The target was elongation factor 1-beta from a Thermoproteota archaeon, or possibly one domain of it. Its sequence: MIGMARVLSLYRILVPPEVDLDAVKGAIPSALSEIGVQILEIEEAPLAFGVTAIRILLSAPEEEGVTDRIGEALSSIEGVSSVELERESRQG

The binder was a 113-residue nanobody, which started as: DVQLVESGGGLVQPGGSLRLSCAASESLIRLGPMAWYRQGPGEQRELVAVIARGGATEYADSVKGRFTISRDNAKNMVYLLMSNLRPEDTAVYYCNRFEAEPWGQGTQVTVSS

Predicted starting complex, target first:
Amino acid sequence: MIGMARVLSLYRILVPPEVDLDAVKGAIPSALSEIGVQILEIEEAPLAFGVTAIRILLSAPEEEGVTDRIGEALSSIEGVSSVELERESRQG
Amino acid sequence: DVQLVESGGGLVQPGGSLRLSCAASESLIRLGPMAWYRQGPGEQRELVAVIARGGATEYADSVKGRFTISRDNAKNMVYLLMSNLRPEDTAVYYCNRFEAEPWGQGTQVTVSS
């Protein structure tokens, strides 16, 4: 298919200190597997009070509701306390 | 406040090449993903290429195979190597932290015979 639009987006999820961070990171690809995403990077940074942010840079097909579906899928991962779409860009 | 300074633009013939540079005033490691955008006359700014902190890249379909984004974290530099340039690549090119303020002044690329 020629000329299909994609959206690149940066999500941030928060993981509390009592949660196994490696388990959350490991669950991300499978949680997103049915959405047709390409994951460019998953990286973590400590925030405060032992909470860790995981930033996920990904590319997904530009379909109605795709960013909501990604947010819902990430929210469903056991241990994730919040999900935020930080930034996005359409790729033509 | 991060400052991003683009350079390397100019006038080039179709089929030619240019290498754009972006100097960052802060650590690229700390800034995370970096991107090049362009804005042609009367057009909205569009994403051209993105490079993750770890080096993974993604390109707009219109430039795939012709443009290469890279980063030198030690020198705090981001680059865009443009080959086989076409008139439709004419634009002001911007380096950015992937859709985040502030935006630099950009560097003009003009592809004309």
């Amino acid at each position: 298919m020629i000329g299909m639009a994609r959206v690149l987006s940066l999500y941030r999820i928060l993981v509390p200190p009592e949660v196994d961070l490696d388990a959350v990171k490991g669950a991300i690809p499978s949680a997103l597997s049915e959405i047709g995403v390409q994951i460019l990077e998953i990286e973590e940074a400590p925030l405060a009070f032992g909470v860790t942010a995981i930033r996920i840079l990904l590319s997904a097909p530009e379909e109605e509701g795709v960013t909501d579906r990604i947010g819902e899928a990430l929210s469903s991962i056991e241990g994730v306390s919040s999900v935020e779409l930080e930034r996005e860009s359409r790729q033509g | 406040d991060v400052q991003l300074v683009e350079s390397g633009g100019g006038l080039v013939q179709p089929g030619g090449s240019l290498r754009l540079s972006c100097a960052a005033s802060e650590s690229l490691i700390r800034l995370g993903p970096m991107a090049w955008y362009r804005q042609g006359p009367g057009e909205q700014r569009e994403l051209v290429a993105v490079i993750a902190r770890g080096g993974a890249t993604e390109y707009a379909d219109s430039v795939k195979g012709r443009f290469t984004i890279s980063r030198d974290n030690a020198k705090n530099m981001v680059y865009l190597l443009m080959s086989n340039l076409r008139p439709e690549d004419t634009a002001v090119y911007y380096c950015n932290r992937f859709e985040a303020e502030p935006w630099g002044q950009g560097t003009q690329v003009t592809v004309s015979s």

The site lay mostly on target strands, with a hydrophobic patch (L8, L10, L40, L57), an acidic pair (E41, E43) and a polar stretch from R87 to the C terminus. Numbering is sequential along each chain and follows no antibody scheme. All structures and binding outcomes were computed predictions, not measurements.

At the start, binder F98 in CDR3 rested against target L8, L10 and L57, while binder E99 hydrogen-bonded to target S89. CDR2 covered target L8, L40 and E41, and its R53 formed a salt bridge with target E43. Each candidate carried binder substitutions made on the best design so far, called the working design.

The P33N/F98D/E99S candidate was predicted to associate less readily than the starting design. It could not be placed reliably on the target. A carboxylate replacing the ring among the target leucines was a plausible cause, though the substitutions were not separated.

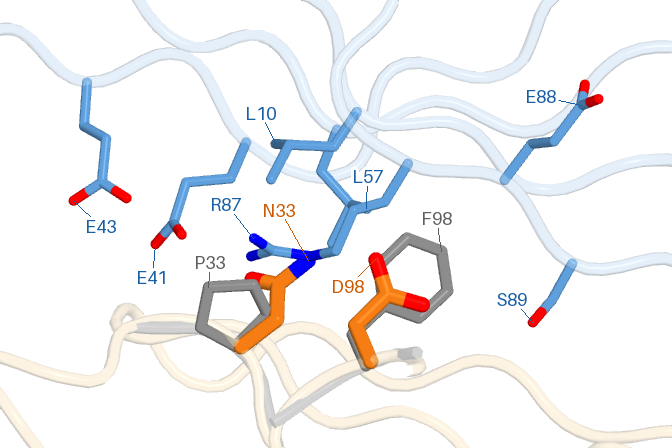
F98D and P33N laid onto the earlier pose near target L10, L57 and R87, with old side chains gray, new ones orange and target residues blue. Only one of the repeated predictions is pictured each time, with dashes for its possible hydrogen bonds; the text counts only contacts that most of the models share.

With F98W alone, predicted binding was weaker than that of the working design. Phenylalanine had fitted between the target leucines and R87 to S89, whereas tryptophan gave no dependable pose. The larger ring may not have had room.

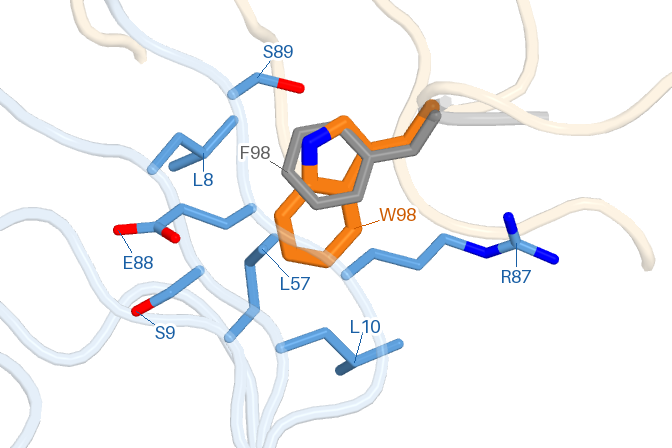
F98W among target L8, L10, L57 and R87.

For A52T, the computed call was worse. The CDR2 alanine had lain against target E41, and threonine left the binding mode uncertain, perhaps because a branched side chain crowded the loop in this setting.

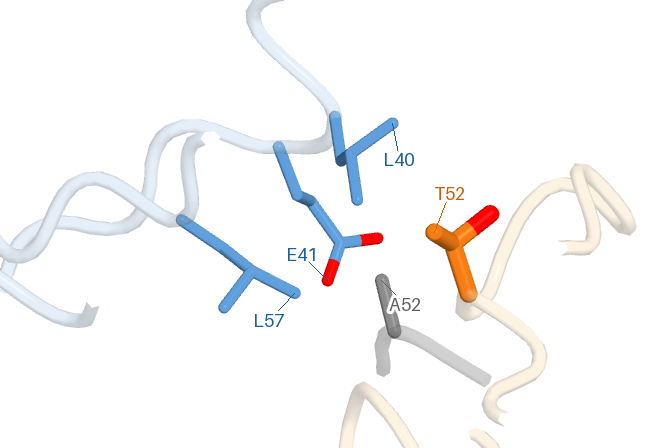
A52T beside target L40, E41 and L57.

A52L/G54Y/R97P/E99Q was expected to associate less readily, and no convincing complex emerged. Proline removed a positive charge near target R87 but may have distorted CDR3, while leucine and tyrosine added bulk where small residues had met target E41.

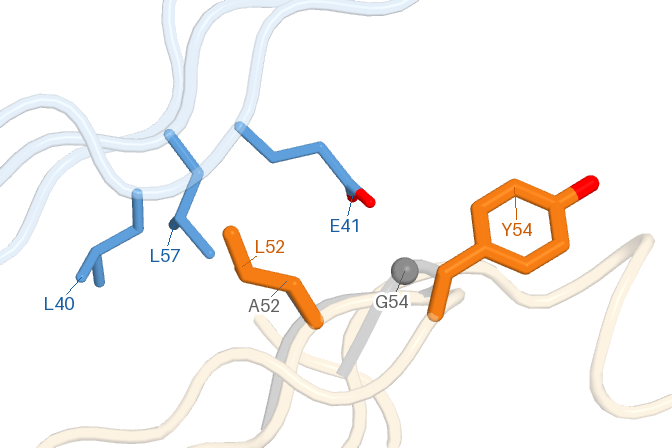
A52L and G54Y overlaid on the earlier pose by target L40 and E41.

Modelled binding of A52H/R53T/G54N/E58L was weaker. This rewrite of CDR2 had no settled pose. It gave up the arginine that paired with target E43 and enlarged both neighbours, any of which could have hurt.

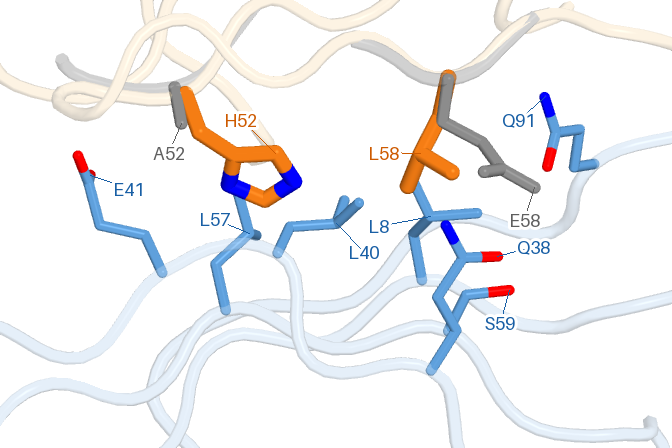
A52H and E58L overlaid on the earlier pose by target L8, L40 and E41.

The prediction for A56V was worse. Alanine in CDR2 had touched target L40, and valine would seem a reasonable partner for a leucine, but there was no trustworthy pose to explain the result. The starting design remained the working design.

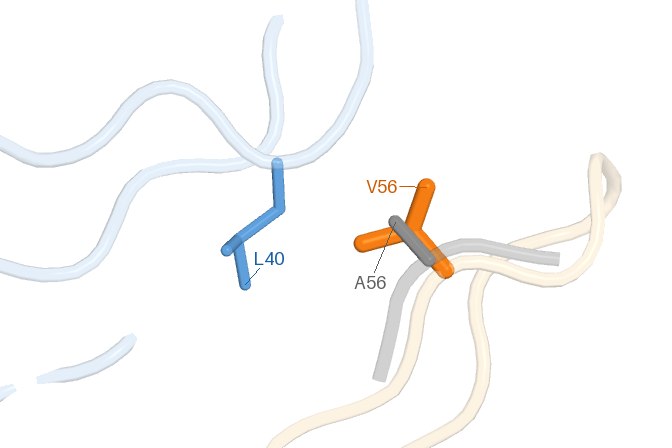
A56V next to target L40.

G32T/A52T/E58T/A100E was predicted to associate far more readily and became the working design. In CDR1, where glycine had made no steady contact, T32 hydrogen-bonded to target E41 and made a backbone hydrogen bond with target R55. T52 reached target L40 as well as E41. T58 kept target L40, left L8 and hydrogen-bonded to Q91, and E100 in CDR3 formed a salt bridge with target R87.

Elsewhere, framework D61 gained a backbone hydrogen bond to target G92, while binder Y59 lost its bond to target Q91. Threonine, with a methyl and a hydroxyl, plausibly suited a surface where leucines adjoin polar groups. No single substitution could be credited, and since A52T alone had fared worse, its effect apparently depended on its companions.

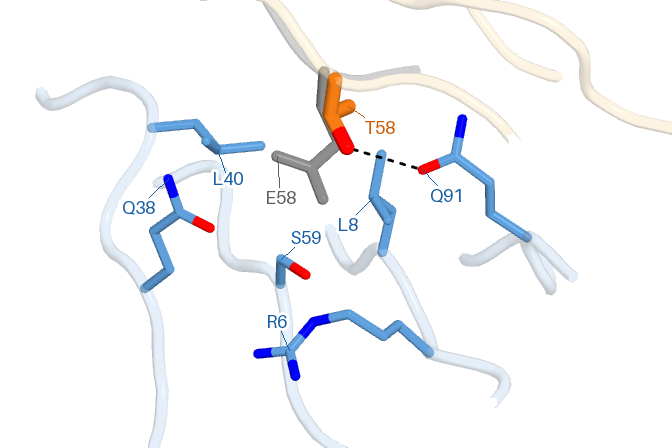
E58T near target L8, L40 and Q91.

When A56V was made on this background, predicted binding was on par with the working design, and alanine was kept. Valine turned a glancing contact with target L40 into a fuller one, with no evident benefit. The earlier penalty thus seemed specific to its context.

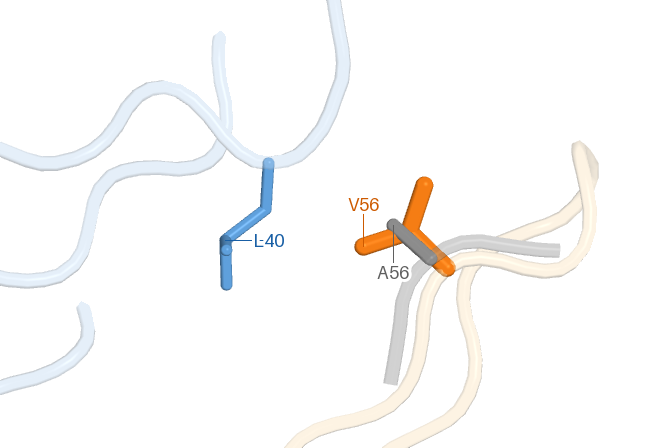
A56V and target L40.

For Y59S/F98H/E100L, the computed call was far worse, and the binder's placement was unresolved. Histidine offered the target leucines a smaller, more polar ring, and leucine could not pair with the charge of target R87. Losing the binder's tyrosine may also have mattered.

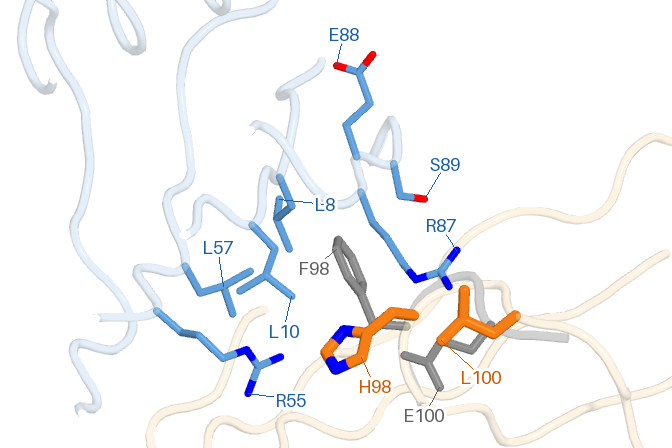
F98H and E100L overlaid on the earlier pose by target L10, L57 and R87.

L28I/R30N/G54S was expected to associate more readily and was carried forward. The contacts did not explain why. CDR1 positions 28 and 30 had no lasting contact before or after, position 54 only grazed target E41 either way, and the salt bridge from binder E100 to target R87 disappeared.

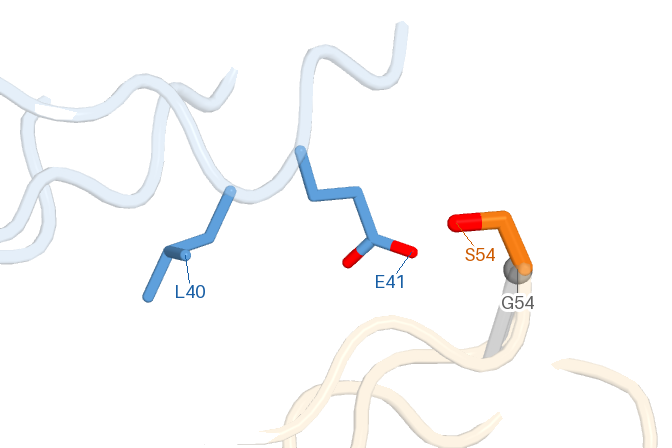
G54S beside target L40 and E41.

Modelled binding of T32K/S54H/Y59K/E99F was far weaker, with no reliable pose. The candidate replaced T32 and E99, which had hydrogen-bonded to target E41 and S89 respectively. Lysine at 32 might have complemented target E41, but it was much longer than threonine and could also have met target R55.

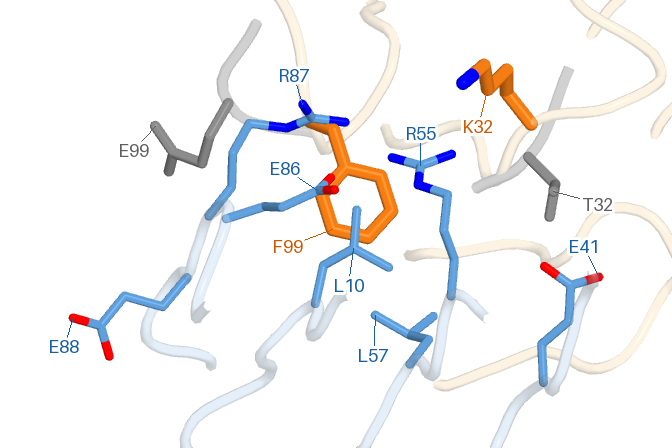
E99F and T32K overlaid on the earlier pose by target E41, R55 and R87.

The prediction for Y59W/F98R/E100I was far worse. No clear binding mode was found. Binder Y59 and E100 had only brushed the target, so the most obvious suspect was a charged arginine in the leucine patch, although the other substitutions could have contributed.

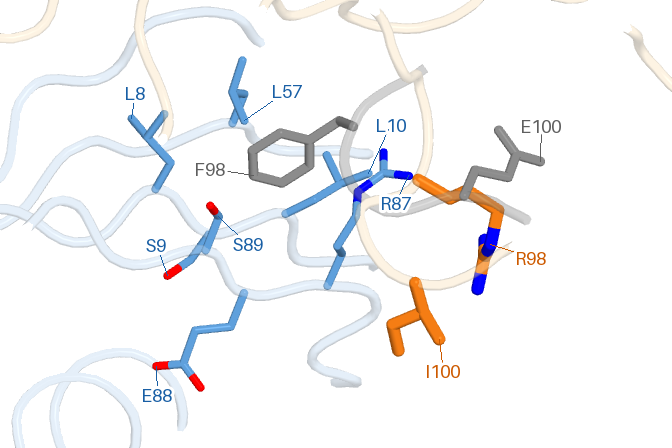
F98R and E100I near target L8, L10, L57 and R87.

T32G/T52A/S54G, which restored three starting residues, was predicted to associate far less readily. Position 32 lost its hold on target E41, and position 52 no longer reached target L40. G54 regained a backbone hydrogen bond to target E41, but binder F98 lost its own to target R87, and binder R97 again sat near that like charge. This supported the value of the three replaced residues as a group.

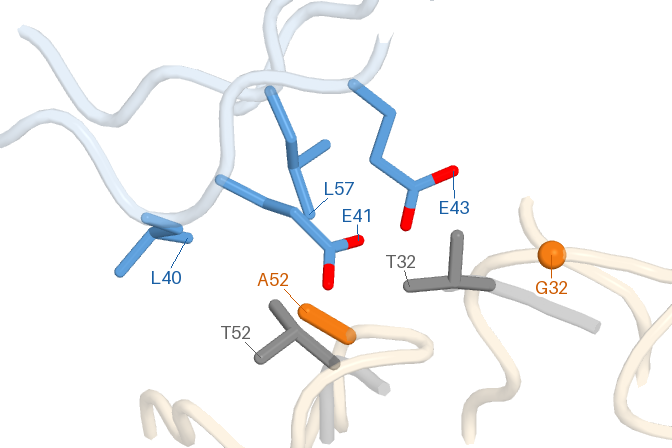
T52A and T32G by target L40, E41 and E43.

With Y59G alone, computed binding was far weaker. Both residues made only marginal contact with target Q91, so direct contacts did not account for the drop. Tyrosine may have braced the end of CDR2, which a flexible glycine would loosen.

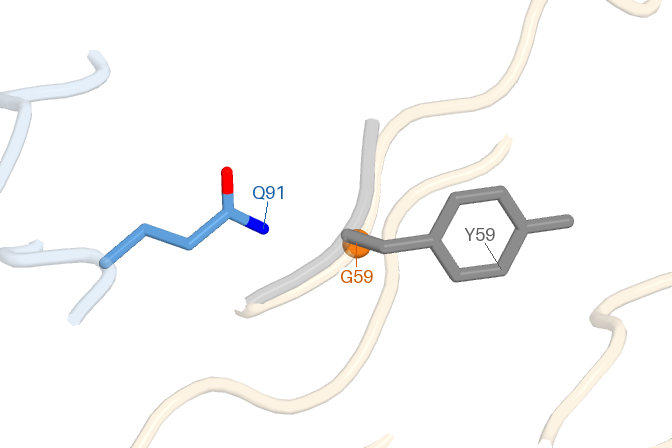
Y59G beside target Q91.

For E99G, the computed call was better, and it joined the working design. Glutamate had lain against target R87 and S89 and hydrogen-bonded to the latter, whereas glycine merely skimmed R87. In exchange, framework Y37 gained a hydrogen bond to target S89, and both it and binder L47 settled against that serine. Removing the side chain probably let the framework sit closer.

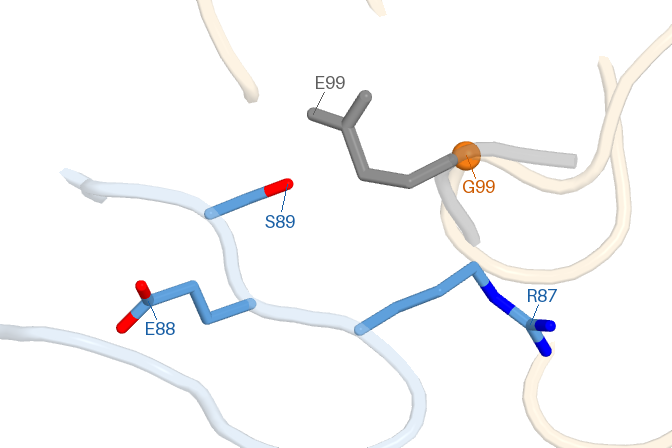
E99G along target R87, E88 and S89.

The E100D candidate was expected to associate less readily, so glutamate stayed. Aspartate kept the contact with target R87 and even added a salt bridge, leaving the decline unexplained. An extra ion pair was evidently no guarantee of a better prediction.

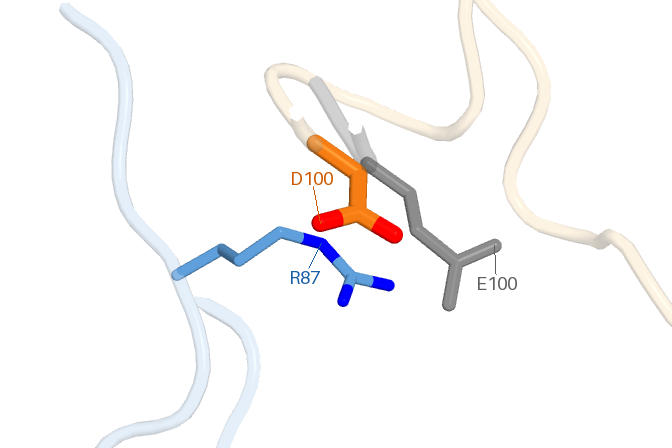
E100D next to target R87.

Predicted binding of P33F/Y59T/F98Y was far weaker, and the complex was poorly defined. In CDR1, a bulky ring replaced the proline resting on target L57, while tyrosine at 98 brought a hydroxyl to the leucine patch. Either could have hurt, as could the loss of binder Y59.

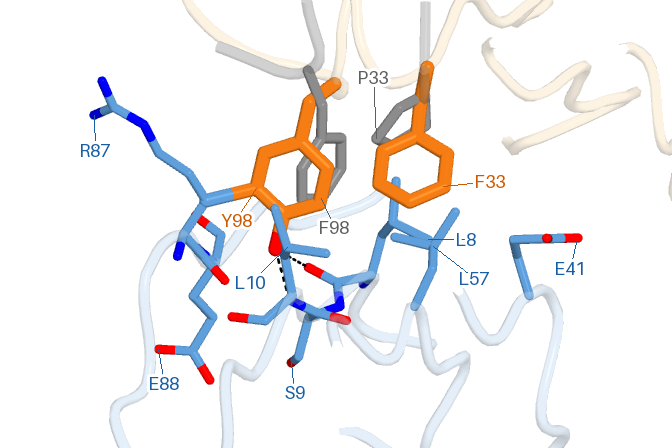
F98Y and P33F overlaid on the earlier pose by target L8, L10 and L57.

The best design overall carried L28I/R30N/G32T/A52T/G54S/E58T/E99G/A100E. It was predicted to bind far better than the start, with a confidently modelled interface. Its sequence: DVQLVESGGGLVQPGGSLRLSCAASESIINLTPMAWYRQGPGEQRELVAVITRSGATTYADSVKGRFTISRDNAKNMVYLLMSNLRPEDTAVYYCNRFGEEPWGQGTQVTVSS

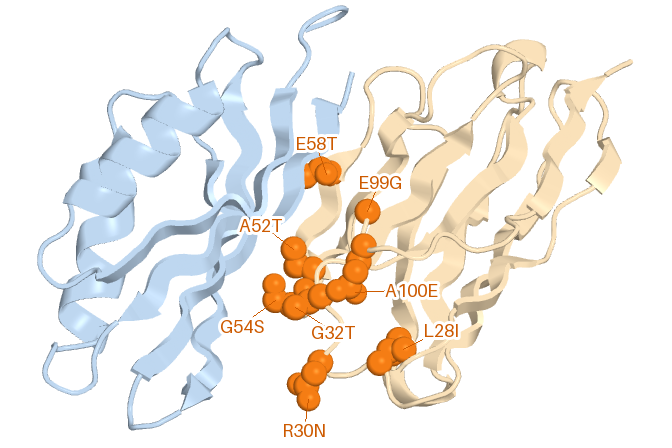
The final complex, with the target pale blue, the binder pale orange and side chains that differ from the start as orange spheres.

The predictions favored phenylalanine at binder position 98, seated on target L8, L10 and L57 with a backbone hydrogen bond to R87. Around it they favored, as a set, compact threonines at 32, 52 and 58 facing target E41, L40 and Q91. Binder R53 remained paired with target E43, and binder P33 rested on target L57. Glycine at 99 was preferred to glutamate, apparently letting framework Y37 and L47 meet target S89, and glutamate at 100 was preferred to aspartate beside target R87.

The changes to avoid were a larger ring at 98 and glycine at 59, where tyrosine was worth keeping despite its slight contact. Polar or charged residues at 98 and bulky ones at 32, 33, 52 or 54 also looked unfavorable, though that evidence came only from combined substitutions.